A glutamate projects from a helix of the target, a Bacterial toxin 44 domain-containing protein from Gammaproteobacteria, and meets both CDR1 and CDR3 of the starting design, a 124-residue nanobody. All structures and binding effects described here are computed, not measured.

Target sequence: MAVPLMPPGVSTLENMAISQSKRIHLKPGSAFAYSWFESQVRAAGPWSYKKQRRQYEAFGNFNYGATGTVLGIPENVLLRAAGVAQTIARTTRPDFGSWWGGEPFGDDPRDQYWIRRGIEYAISQGH

Starting nanobody: EVQLVESGGGVVQPGGSLRLSCAASGFTLSTNLLYWYRQAAGIERELIAAIYNPGMTSYVDSVKGRFTISRDNSENTMYLQMNSLRAEDTGLYYCARKEIDLREDRYPPGPSSWGQGTLVTVSS

Folding the sequences together gives this model.
């Protein structure tokens, strides 16, 4: 499974290990798990790589999918939540659909692609 | 005091095998993310393998299928089994760790502690 270009010093495995450590204490699907995860991936959070460079946008989505899966968040929740974020930022488009409907749930299909690759990566590591 | 001491490096022919050990003191392996890095001359250290309790492992593509990271909690030692060695595997191999504190929400990227390294030379 190919991992997209990462910022220097950053590792998906490291971020996944952090997510797994939190999973021990958080019930998957709980408000605590989602709140903690949101705090990591939101703008200005430690796992928001968009501030850095466009070249890391793919990694940001990959990491979101991988770390969310390790934490136990279902695939459809991860994909739809990305659509919610796109809708709130007013960057969704009519051809992206709606977060409550079908793919790509109001999100950019390119982001959905990398999110799915991150989910698959975590599954390949035994999650 | 936290210490990491690598051993097992040496000179080996291409296609050969080596097993590196990383003896840890001052911390327990079970609460730490553990790493192997390597550094070829003139290049920055490269993460090549990592392991996190309970049992998550990862490898860079260039070593996947040839190298195996493992640990023995009772001996507080991490290992790297290196098979099918190639000339490009030559370098200084470091073990490293990051403590995962469940109360922390933010971690600086990368390891917090490093060993001094053990030299691996693959030459015909």
């Amino acid at each position: 499974m190919a991992v997209p270009l990462m910022p220097p010093g950053v590792s998906t495995l490291e971020n996944m290990a952090i997510s797994q450590s939190k999973r021990i204490h958080l019930k998957p699907g709980s408000a605590f798990a989602y709140s903690w995860f949101e705090s990591q991936v939101r703008a200005a959070g430690p796992w928001s790589y968009k501030k850095q460079r466009r070249q890391y946008e793919a990694f940001g989505n990959f990491n979101y999918g991988a770390t969310g899966t390790v934490l136990g968040i279902p695939e459809n929740v991860l994909l739809r939540a990305a659509g919610v974020a796109q809708t709130i930022a007013r960057t969704t488009r009519p051809d992206f659909g709606s977060w409550w409907g079908g793919e790509p749930f109001g999100d950019d299909p390119r982001d959905q692609y990398w999110i799915r690759r991150g989910i698959e990566y975590a599954i390949s590591q035994g999650h | 005091e936290v210490q990491l001491v690598e051993s097992g490096g040496g000179v080996v022919q291409p296609g050969g095998s080596l097993r590196l050990s990383c003896a840890a003191s001052g911390f327990t392996l079970s609460t730490n993310l553990l790493y192997w890095y390597r550094q070829a001359a003139g290049i920055e250290r490269e993460l090549i393998a990592a392991i996190y309790n309970p049992g998550m492992t990862s490898y860079v593509d260039s070593v996947k299928g040839r190298f195996t990271i493992s640990r023995d909690n009772s001996e507080n030692t991490m290992y790297l089994q290196m098979n099918s060695l190639r000339a490009e595997d030559t370098g200084l191999y470091y073990c490293a760790r990051k403590e995962i504190d469940l109360r922390e929400d933010r971690y600086p990227p990368g390891p917090s502690s490093w060993g001094q390294g053990t030299l691996v030379t693959v030459s015909s």

Numbering is sequential along each chain and follows no antibody scheme. The glutamate, target E14, forms a salt bridge with binder K98 and hydrogen bonds with binder Y35 and the G110 backbone. Each candidate is compared with the parent sequence, the best design up to that point.

## Candidate 1: D105M

With D105M, the binder is predicted to bind worse. In CDR3, D105 forms a salt bridge with target K22, a hydrogen bond with W36 and a backbone hydrogen bond with Q40. Methionine lacks the carboxylate, which may explain the loss, although the variant cannot be placed reliably on the target. D105 stays.

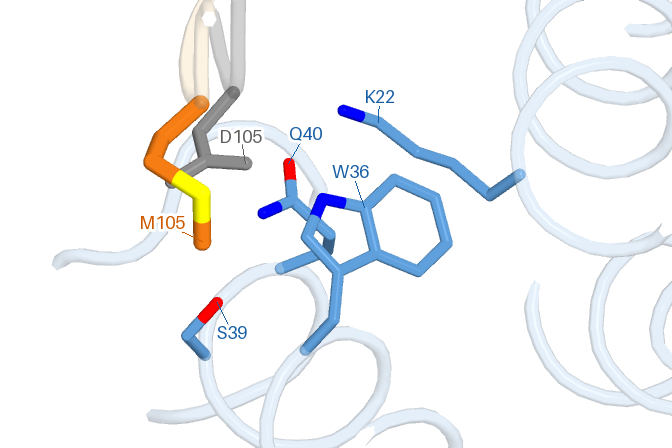
D105M beside target K22, W36, S39 and Q40, with the old side chain in gray, the new one in orange and target residues in blue. Throughout, dashed lines are the polar contacts of just the one model drawn; some don't hold up in repeat predictions, and the text doesn't count them.

## Candidate 2: Y52F

When Y52F is introduced, predicted affinity falls. In CDR2, Y52 rests against target A17, Q20 and S21. Phenylalanine removes only the hydroxyl, yet the binding geometry becomes uncertain. That hydroxyl has no hydrogen bond to the target in this parent sequence, so the contacts do not explain the result. The replacement is dropped.

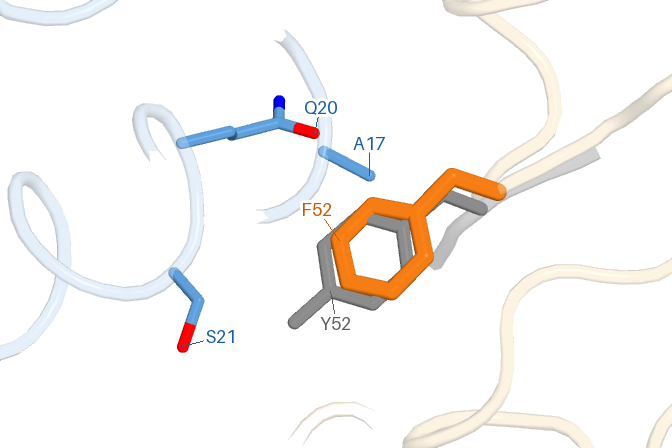
Y52F with target A17, Q20 and S21.

## Candidate 3: P54N

P54N is expected to strengthen the complex. The CDR2 proline only grazes target Q20, whereas asparagine lies against I24. Binder L47 gains contacts with target S11 and L13, and binder Y52 now hydrogen-bonds to H127. Meanwhile, binder L33 and Y35 lose interactions with target E14, and binder A50 leaves L13. Removing the rigid proline may let the loop settle differently. This candidate becomes the parent sequence.

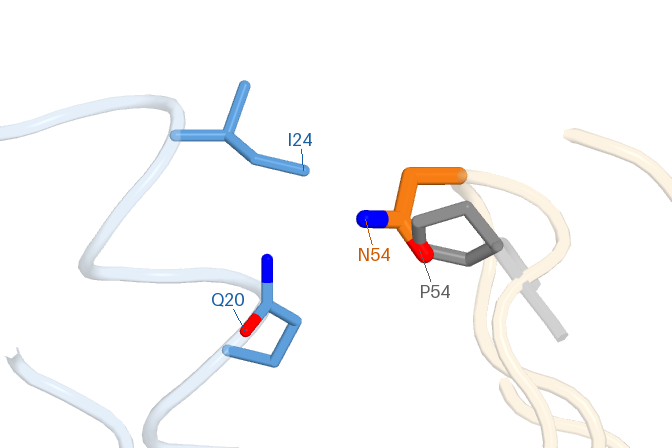
P54N with target Q20 and I24.

## Candidate 4: G110K

The computed effect of G110K is a large drop in affinity. In CDR3, G110 hydrogen-bonds to target E14 through its backbone, and the lysine variant has no dependable bound arrangement. A long side chain may be hard to accommodate where the main chain approaches the target so closely. Glycine is retained.

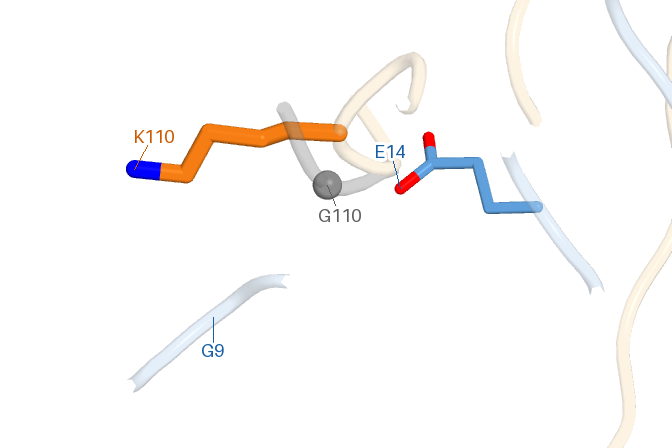
G110K laid onto the pose of the parent sequence, with target G9 and E14.

## Candidate 5: M56T and L102Y

The M56T and L102Y variant loses much of its predicted affinity and is discarded. M56 in CDR2 contacts target Q20 and H127, while L102 in CDR3 lies against S21, K22 and H25 and makes a backbone hydrogen bond to K22. Neither new side chain can be positioned with confidence. Threonine may be too short or tyrosine too bulky, but their effects cannot be separated.

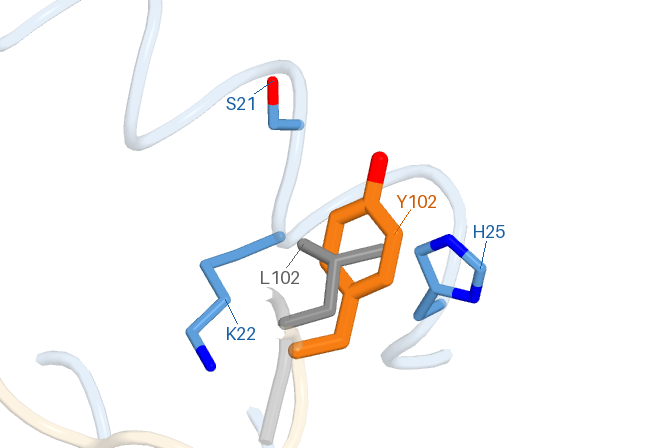
L102Y with target S21, K22 and H25.

## Candidate 6: M56Y

As for M56Y, the binder ends up binding worse in the model. Methionine touches target Q20 and H127, and tyrosine keeps only H127. Binder Y35 recovers its hydrogen bond to target E14, apparently without compensating. A ring tipped with a hydroxyl may fit poorly beside the target's C terminus. M56 remains.

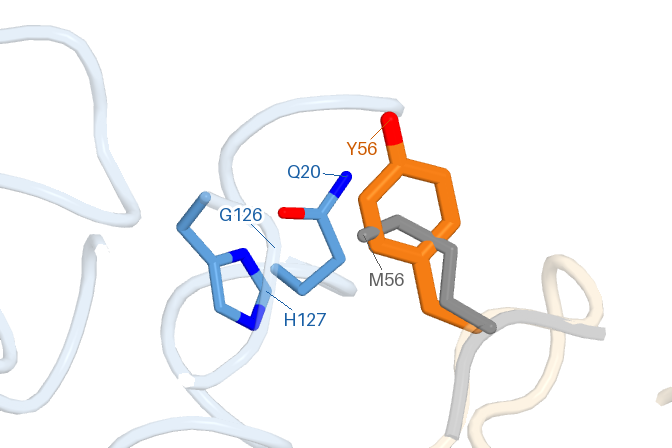
M56Y with target Q20, G126 and H127.

## Candidate 7: Y52F and S58M

When Y52F and S58M enter CDR2 together, predicted affinity falls sharply. Here Y52 contacts target A17, Q20 and H127 and hydrogen-bonds to the last, while S58 sits against Q125. Both replacements remove a hydroxyl, and no reliable complex emerges. Y52F is unfavorable alone in candidate 2, but the parent sequence differs, so the share due to S58M is unknown. Neither is kept.

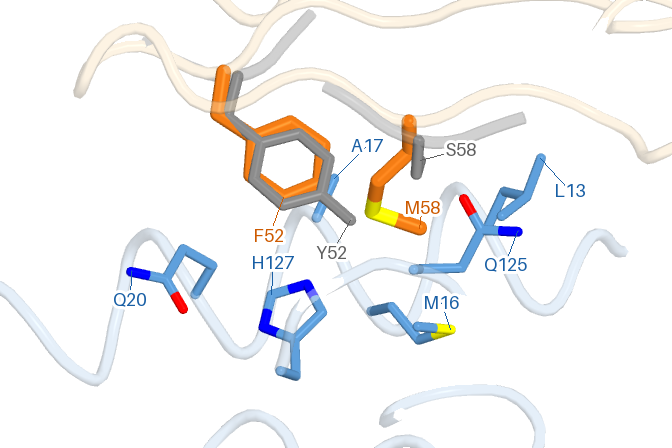
Y52F and S58M with target L13, M16, A17, Q20, Q125 and H127.

## Candidate 8: P108H

P108H is expected to weaken the complex greatly. P108 has no persistent contact with the target, and the variant's placement is uncertain, so direct contacts offer no explanation. Proline restricts the backbone and may hold CDR3 in a shape that presents its neighbors to the target. The parent sequence is unchanged.

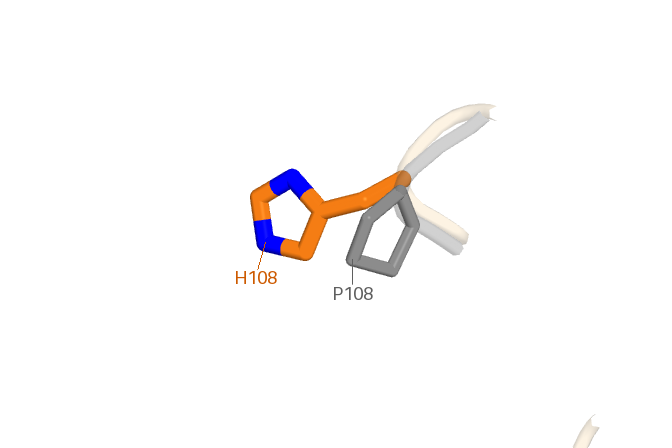
P108H, with no target residue near enough to be drawn.

## Candidate 9: Y59R

The effect of Y59R is to raise predicted affinity. At the end of CDR2, Y59 hydrogen-bonds to target Q125 through the backbone. Arginine preserves that bond and adds another to the same glutamine. Its long, flexible side chain carries several donors suited to an amide oxygen, which plausibly accounts for the gain. Y59R is carried forward.

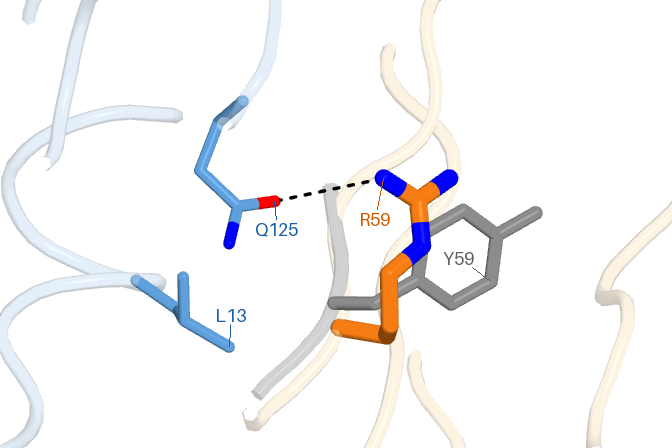
Y59R with target L13 and Q125.

## Candidate 10: M56F

The M56F variant keeps about the same predicted affinity. Methionine now touches only target H127, whereas phenylalanine spreads over Q125, G126 and H127. Binder Y35 gains contact with target E14, but binder L33 and K98 lose I18, and binder L102 stops packing against K22. These changes may cancel, and M56 is retained.

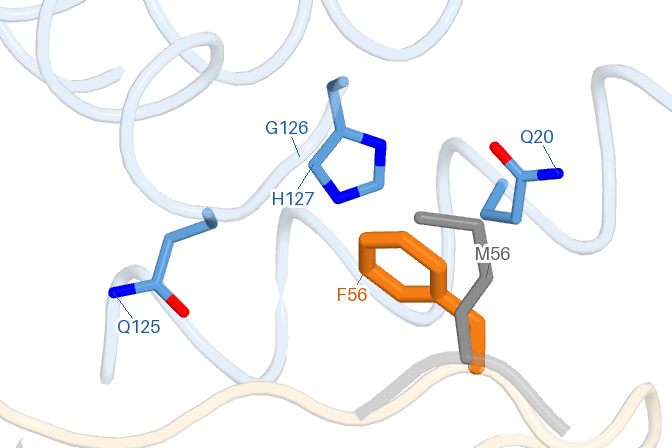
M56F with target Q20, Q125, G126 and H127.

## Candidate 11: L33N

With L33N, the binder is predicted to bind far worse. In CDR1, L33 covers target A17 and I18, a nonpolar patch on the helix bearing E14. The variant yields no trustworthy binding mode. Asparagine is similar in size, so its polar amide is the likely mismatch with this surface. Leucine stays.

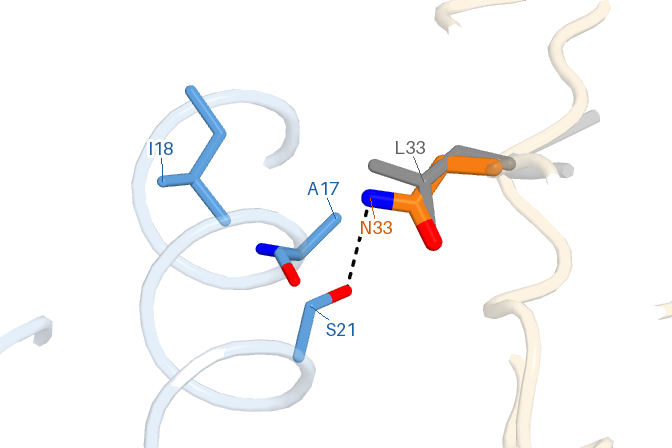
L33N with target A17, I18 and S21.

## Candidate 12: N53L

When N53L is placed in CDR2, computed affinity rises. Asparagine only brushes target S21 and I24, while leucine packs against both, probably giving the isoleucine a better hydrophobic partner. Binder Y35 and L47 gain contacts with target E14, and binder L33 and K98 lose theirs with I18. N53L joins the parent sequence.

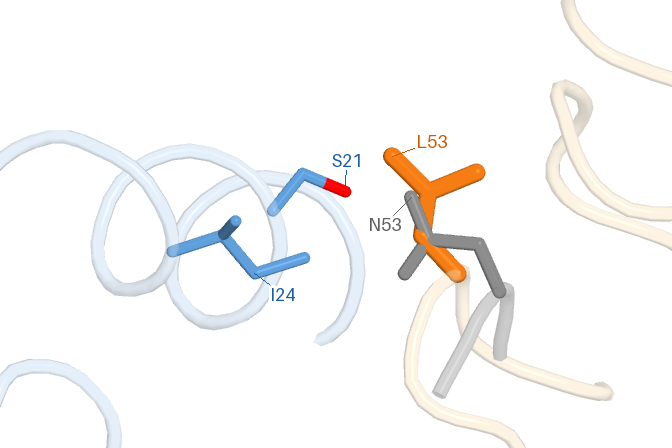
N53L with target S21 and I24.

## Candidate 13: G110Y

G110Y is expected to weaken the complex. The backbone hydrogen bond to target E14 survives, but binder K98 no longer packs against that glutamate, and binder Y52 loses its hydrogen bond to target H127. Together with G110K, this suggests that bulk here disturbs the surrounding interface. Glycine is again retained.

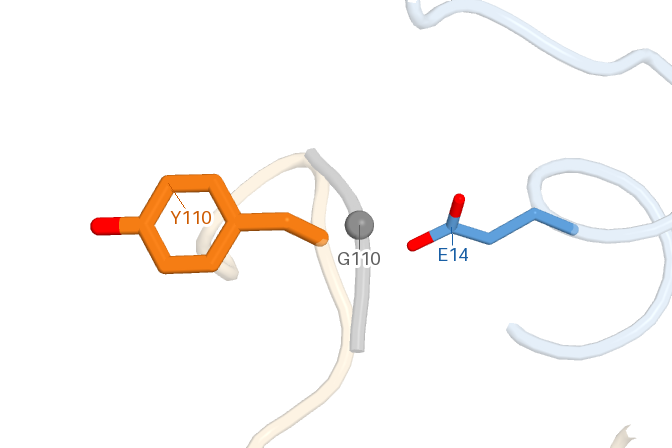
G110Y with target E14.

## Candidate 14: Y52A and L102V

The joint effect of Y52A and L102V is to raise predicted affinity. Alanine keeps the contacts with target A17 and Q20 but gives up H127. Valine keeps the backbone hydrogen bond to target K22, and its packing shifts from S21, K22 and H25 to I24 and H25.

Nearby, binder L53 gains a backbone hydrogen bond to target S21, and binder N54 bonds to both the backbone and side chain of Q20. Smaller side chains may let CDR2 seat more closely on the helix, although neither replacement can be credited alone. Both are carried forward.

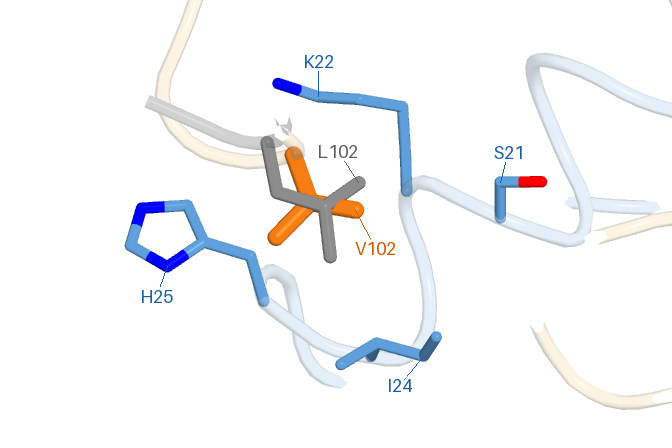
L102V with target S21, K22, I24 and H25.

## Candidate 15: N54F

The N54F variant suffers a large loss of predicted affinity. N54 contacts target Q20 and I24 and makes two hydrogen bonds with Q20. Phenylalanine lies against S21 and I24 but can supply neither bond, a likely cause of the decline. Binder T57 and R59 also lose hydrogen bonds to target H127 and Q125, respectively, and binder V102 loses I24. N54 stays.

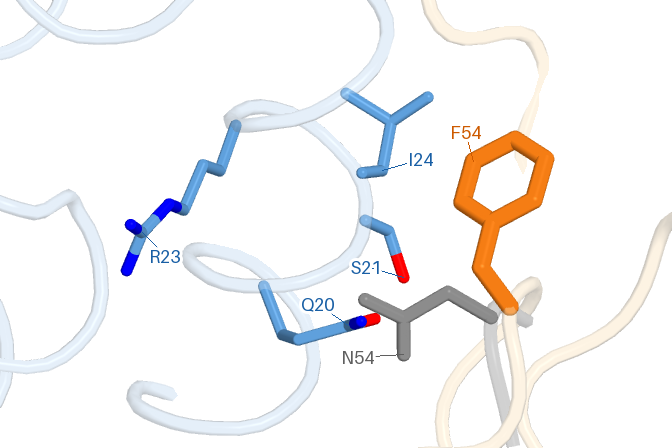
N54F with target Q20, S21, R23 and I24.

## Final design and target preferences

Candidate 14 is the best design overall. It carries Y52A, N53L, P54N, Y59R and L102V, has a confidently modelled interface, and is predicted to bind far better than the starting nanobody.

Final sequence: EVQLVESGGGVVQPGGSLRLSCAASGFTLSTNLLYWYRQAAGIERELIAAIALNGMTSRVDSVKGRFTISRDNSENTMYLQMNSLRAEDTGLYYCARKEIDVREDRYPPGPSSWGQGTLVTVSS

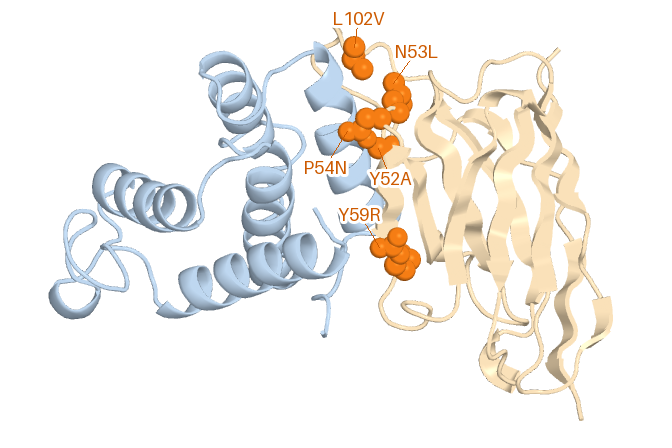
The final complex, with the target in pale blue, the binder in pale orange and side chains that differ from the start as orange spheres.

Along the target helix from E14 to H25, the predictions favor compact nonpolar side chains interspersed with specific polar ones. Target E14 is held by binder Y35, K98 and the backbone of G110, and target A17 is covered by binder L33. Around target Q20, S21 and I24, the preferred binder residues are leucine at 53 and a hydrogen-bonding asparagine at 54, with alanine at 52 and valine at 102 favored as a pair.

On the flanks, the predictions favor binder R59 facing target Q125, methionine or phenylalanine at 56 beside target H127, and aspartate at 105 near target K22, W36 and Q40. Proline is preferred at binder position 108, possibly for loop shape. The changes they argue against are a polar amide at 33, an aromatic ring at 54, tyrosine at 56, a nonpolar substitute at 105 and large side chains at 110.